Reading a minibinder's interface with an E. coli chaperonin

The binder covers a mostly helical surface near the start of the target sequence, where leucines, isoleucines, methionines and a phenylalanine lie among charged side chains. The target is a chaperonin from Escherichia coli, possibly just one domain of it, and the binder is an 87-residue miniprotein.

Target sequence: MDYDHLVSQIQQLGGLEGFIAKRAMLEKMKDEILGLPEEEKRDLAALHDTARERQKQKFLEGFFIDVASIPGVGPARKAALRSFGIETAADVTRRSVKQVRGFGDHLTQAVIDWKASCERRNPSQA

Starting binder: SRKAERLLKRVRKAFRRLMSIDAEKDPEAYVKAYEEFAEAVEELMELVEEKVEGGDSDDRDFLLEIVEALLEMLDEGEAKFIEIMNS

In silico complex, binder last:
């Protein structure tokens, strides 16, 4: 195998963009971990988080995958998601989508990105 | 926590293999090692994401340690891949 084939194969597995995307997600996770409350602050934050999580869940239940525009996810792949109980943005997690046959890293990320776009429309989070 | 420790060991092992391979001499082994590394990283990231979404602060310092280790390995792996692309 020469270098052109090596680079092409790695690019198909995500390549340089894969490193960049993973780094970005890790930096976001790092920020989220640093924001986790200490025990005393957690009691107050937990009361707020419960209400916020309920509102967020209800909001996301209004975004149906069946009518979504998700790159690479046509009617057949939407039906596959539905067969695994993934029908709305509220049902989407990386783990739940990756378990669906035909959903590798690329398509799973597309569904996650769509969920994120739905989350950005939540007025309670703005 | 024991699952996170096992996954981190798997990632570190895959990383050591990836970084040990001379891509000029054995490009197929490098591609396979890259695939194994990427899969291991993704699985560990999913576990960390689950724990963060659950708000579990009991392992906060360990979760930070995992994220920093992953960032370091990704930086080193990316640098090697860029060197390969430019050779």
């Amino acid at each position: 195998m020469d270098y052109d084939h090596l680079v092409s194969q790695i690019q198909q597995l995500g390549g340089l963009e894969g490193f960049i995307a993973k780094r970005a997600m890790l930096e976001k996770m790092k920020d989220e971990i640093l924001g986790l409350p200490e025990e005393e602050k957690r009691d107050l934050a937990a009361l707020h988080d419960t209400a916020r999580e309920r509102q967020k869940q209800k909001f996301l239940e209004g975004f149906f995958i069946d009518v979504a525009s998700i790159p690479g996810v046509g009617p057949a792949r939407k039906a596959a998601l539905r067969s695994f109980g993934i029908e709305t943005a509220a049902d989407v997690t990386r783990r739940s989508v990756k378990q669906v046959r035909g959903f590798g890293d690329h398509l799973t990320q597309a569904v996650i990105d769509w969920k994120a776009s739905c989350e950005r429309r939540n007025p309670s989070q703005a | 926590s024991r699952k996170a420790e096992r996954l981190l060991k798997r990632v570190r092992k895959a990383f050591r293999r990836l970084m040990s391979i001379d891509a000029e001499k054995d490009p197929e082994a490098y591609v396979k090692a890259y695939e194994e590394f990427a899969e291991a990283v993704e699985e560990l990231m999913e576990l960390v994401e689950e724990k963060v979404e659950g708000g579990d602060s009991d392992d906060r310092d360990f979760l930070l340690e995992i994220v920093e280790a992953l960032l370091e390995m990704l930086d080193e792996g990316e640098a090697k891949f860029i060197e390969i692309m430019n050779s």

All structures and outcomes here are computed rather than measured, with a structure prediction model scoring each variant's interface. Each trial makes its changes in the binder, working from the best design so far, and is compared with that design.

Q: What do E50K + V52T + M85K do to the starting design?

A: The modelled interface holds level, so the starting design stays. Binder T52 meets target E32 and I33 as valine does, and position 50 has no steady contact either way. Binder K85 only grazes target V7, which methionine rests against.

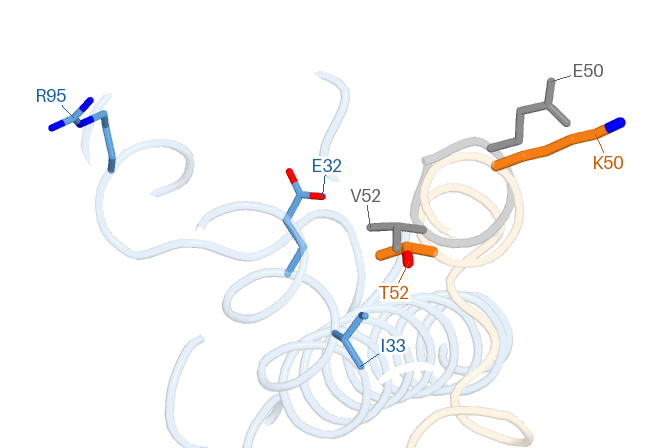
V52T and E50K with target E32, I33 and R95, showing old side chains in gray, new ones in orange and target residues in blue. These views use one predicted model apiece and draw its polar contacts as dashes; only those that persist from model to model count as bonds in the text.

Q: How does Y34F + R60K fare?

A: It ranks about the same and is set aside. Binder F34 keeps tyrosine's contacts with target I10, L13 and F19. Hydrogen bonds to the target backbone at G15 and I33 disappear, suggesting that neither is essential.

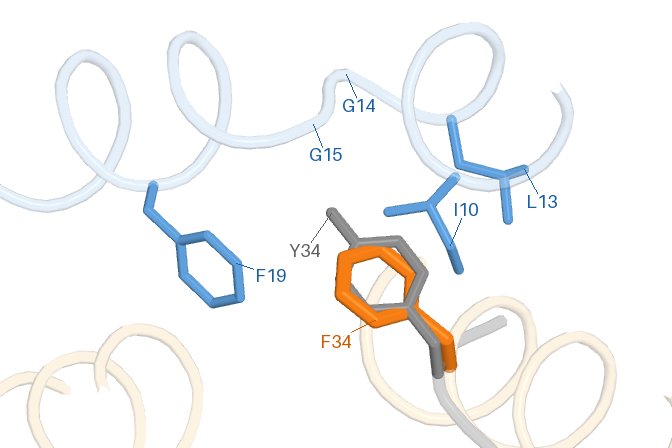
Y34F with target I10, L13, G15 and F19.

Q: What follows from F62L + G77A?

A: The modelled interface improves, and both changes carry forward. In binder helix 3, alanine's methyl group settles against target F19, which glycine hardly reaches. Position 62 has no steady target contact, so A77 is the likelier cause, though the trial does not separate them.

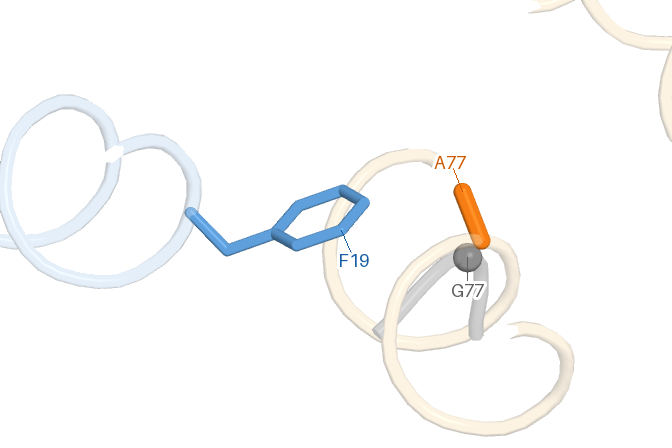
G77A beside target F19.

Q: Where does R60K + E78S rank?

A: About level, so neither change is kept. Binder K60 trades a hydrogen bond to the target's I33 backbone for contact with I33 and L34 and a salt bridge to E38. The short binder S78 largely lets go of target F19. Gains and losses may cancel.

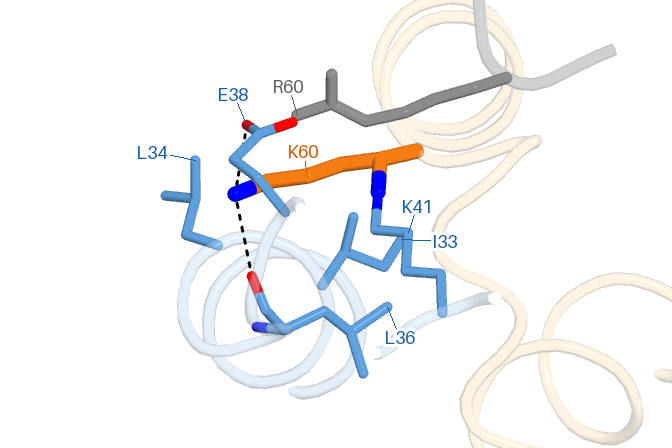
R60K with target I33, L34 and E38.

Q: What about E24L + A38V + M85L?

A: This trio comes out ahead in the prediction and is adopted. Binder L85, near the end of helix 3, retains contact with target V7 and L16 and adds a backbone hydrogen bond to target Y3. Binder loop position 24 loses its contact with that tyrosine, while V38 merely brushes target L13 and K22. No single change can take the credit.

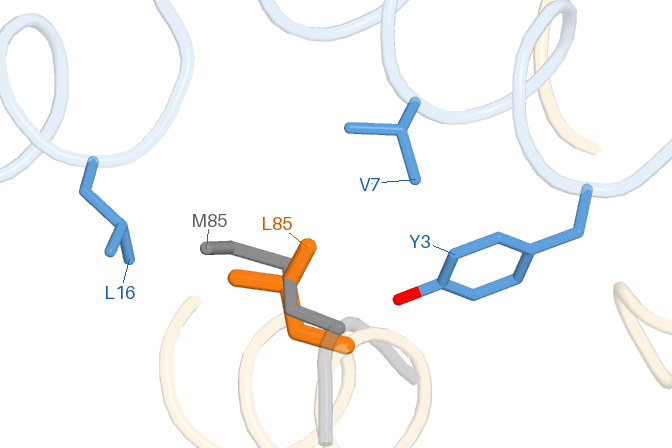
M85L with target Y3, V7 and L16.

Q: How does the prediction respond to Y30V + D56E?

A: The design ranks lower and is dropped. In helix 2, binder Y30 lies against target I10, which the smaller valine scarcely reaches. Loop position 56 skims target L36 either way, so the lost packing is the more plausible explanation.

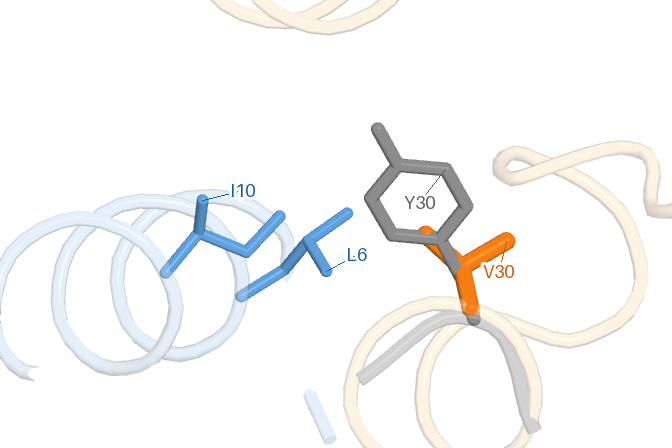
Y30V with target L6 and I10.

Q: What happens with M45F + R60L?

A: The modelled interface deteriorates sharply, and the pair is discarded. Binder F45, in helix 2, keeps target M25 and L26 but exchanges K22 for M29. Binder L60 touches target L36 as well as P37. A rigid ring may fit less well than flexible methionine, although removing arginine's charge could also matter.

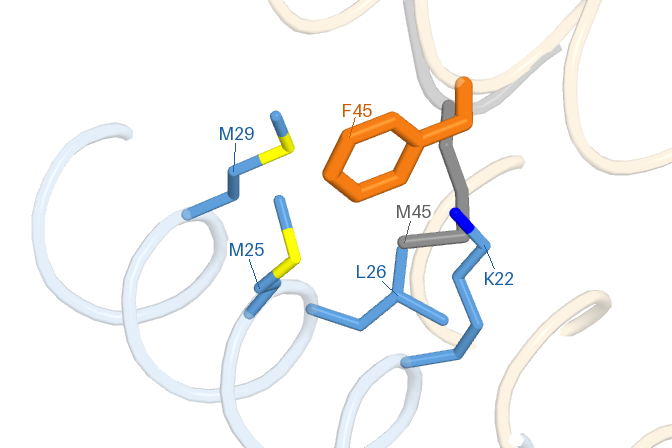
M45F with target K22, M25, L26 and M29.

Q: And Y34F + F81W?

A: This pair is superior by the score and joins the best design so far. In helix 3, binder W81 keeps target I10, L16 and F19, gives up G15 and reaches L6 and V7. Binder F34 has the same partners as tyrosine. Since Y34F appeared earlier in a neutral trial, tryptophan's broader cover of this hydrophobic patch is the probable reason.

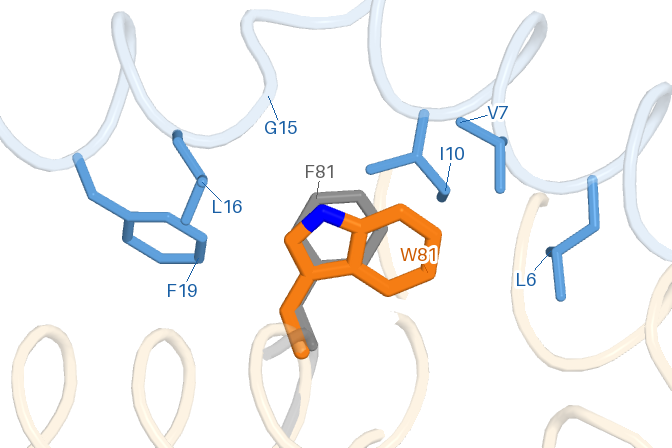
F81W with target L6, V7, I10, L16 and F19.

Q: What is the effect of M45Y + I84L?

A: These changes are predicted to impair binding and are left out. Binder Y45 holds target M25, L26 and M29 but loses K22, as phenylalanine did. Position 84 stays at the fringe of target Y3 and L6, so suspicion again falls on the ring at 45.

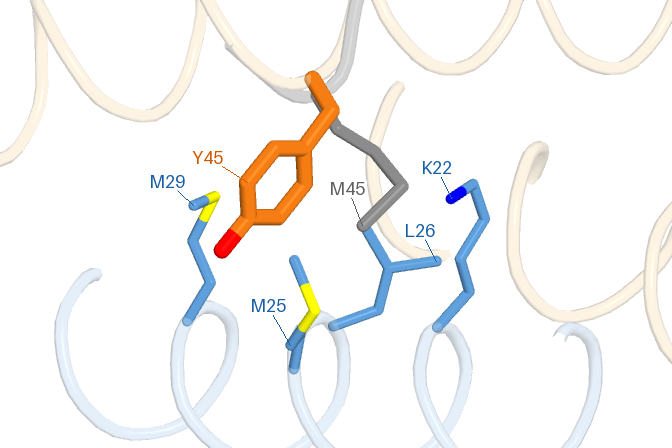
M45Y with target K22, M25, L26 and M29.

Q: How does K25R + V52I + R60K compare?

A: It roughly ties in the prediction and is not retained. Binder I52 adds target M29 to its partners, and binder K60 hydrogen-bonds to the target backbone at L34 instead of I33. Loop position 25 still has no steady partner. Extra contacts need not lift a design.

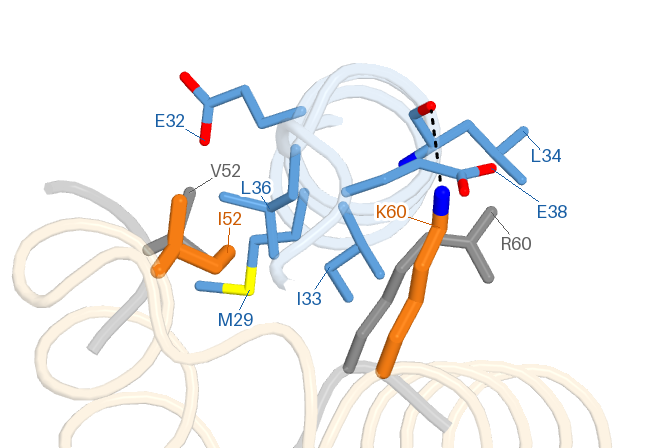
R60K and V52I with target M29, E32, I33 and L34.

Q: What comes of E35R + E42D + G54T?

A: Predicted binding is essentially unchanged, and the best design so far stands. Binder position 35 leans on target L13 with either charge. Binder D42 preserves the salt bridge to target K22 but no longer packs against it, and position 54 remains without steady contact.

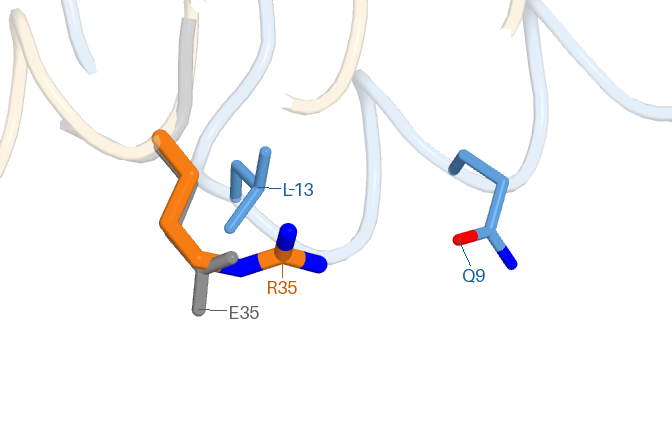
E35R with target Q9 and L13.

Q: Where does E35D + S57M + L70F land?

A: Far behind in the prediction, so it is rejected. Binder M57 makes new contacts from its loop to target L36 and P37, while binder D35 and F70 keep target L13 and L26, respectively. These contacts do not explain the large drop.

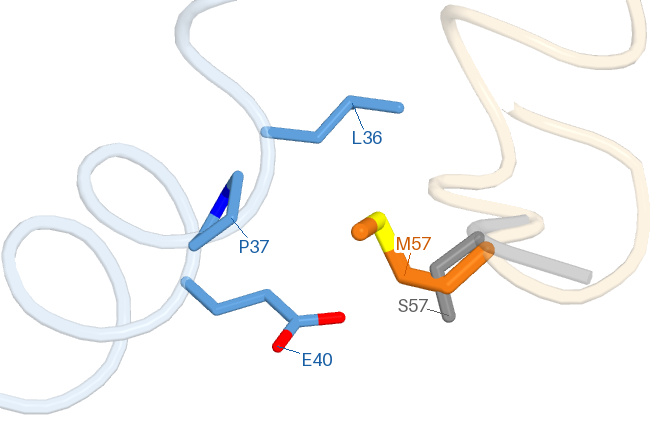
S57M with target L36, P37 and E40.

Q: What if E35R + E78S are combined?

A: The ranking hardly moves, and neither carries forward. Binder R35 still touches target L13. Serine at binder position 78 gives up a salt bridge to target R23 and most of the contact with target F19, suggesting that this glutamate is dispensable.

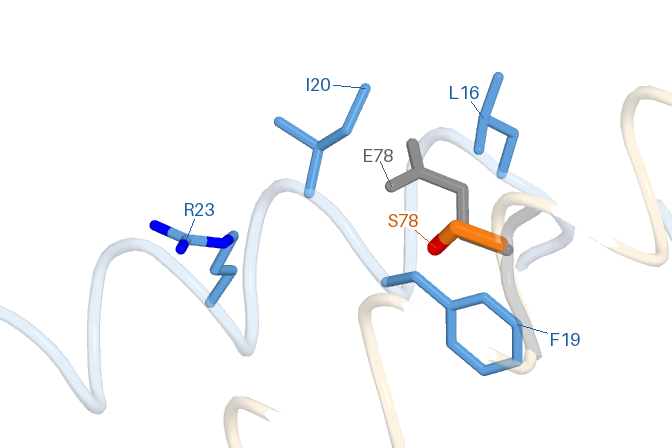
E78S with target L16, F19 and R23.

Q: How does L71F + I84Y turn out?

A: It is comparable by the score and is passed over. Binder F71 covers target R23, L26 and E27 just as leucine does, and binder Y84 makes fuller contact with target Y3 and L6. Both rings seem to be accommodated without a net benefit.

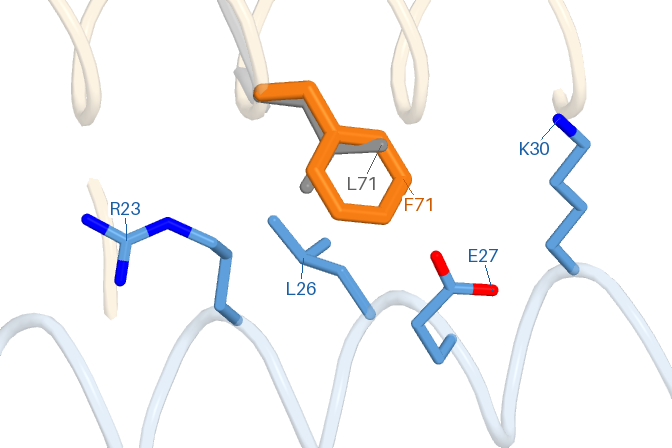
L71F with target R23, L26, E27 and K30, the old binder overlaid on the new pose.

Q: What does L64F + A77H do?

A: It ranks much lower and is abandoned. Binder F64 keeps target L34 but shifts from I33 to K30. Binder H77 still meets target F19, while the neighboring binder E78 loses that contact. Bulkier side chains may unsettle helix 3, but either change could be responsible.

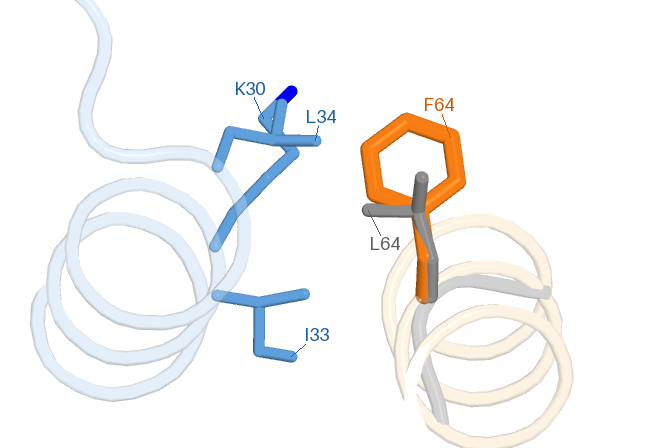
L64F with target K30, I33 and L34, the old binder overlaid on the new pose.

Q: What results from E28V + V41A + D56R?

A: The modelled interface is about as good as before, and the changes are not taken up. Binder V28 stays against target M1 but loses the hydrogen bond to its backbone. Binder A41 no longer reaches target K22, and position 56 loses its faint contact with target L36. These interactions appear to be secondary.

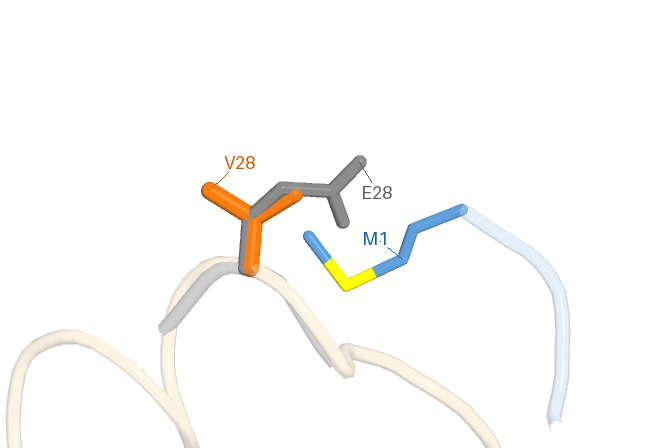
E28V beside target M1.

The best design overall comes from the Y34F + F81W trial and carries E24L + Y34F + A38V + F62L + G77A + F81W + M85L. It ranks far higher than the start, and its interface is predicted with confidence.

Final binder: SRKAERLLKRVRKAFRRLMSIDALKDPEAYVKAFEEFVEAVEELMELVEEKVEGGDSDDRDLLLEIVEALLEMLDEAEAKWIEILNS

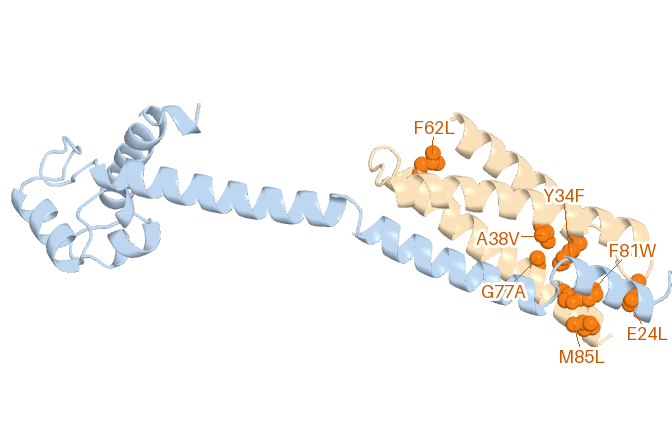
The final complex, with the target in pale blue, the binder in pale orange and side chains that differ from the start as orange spheres.

The predictions favor a hydrophobic face spread over binder helices 2 and 3. At one end, aromatic binder residues Y30, F34 and W81 gather around target I10, with the small A77 against target F19 and L85 on target V7 and L16. Farther along, flexible binder M45 spans target K22, M25, L26 and M29, while binder L64 covers target I33 and L34, and binder L70 meets target L26. Acidic binder residues E42, E68 and D75 pair with target K22, K30 and R23, respectively, though no trial tests removing these charges.

The predictions tolerate some variety at binder positions 35, 52 and 78, and lysine in place of arginine at 60. They disfavor designs with an aromatic ring at 45, seen twice, and those carrying Y30V + D56E, L64F + A77H or E35D + S57M + L70F. Because every trial combines changes, these lessons are inferences: added bulk seems to suit position 81, while 45, 64, 70 and 77 are more safely kept aliphatic.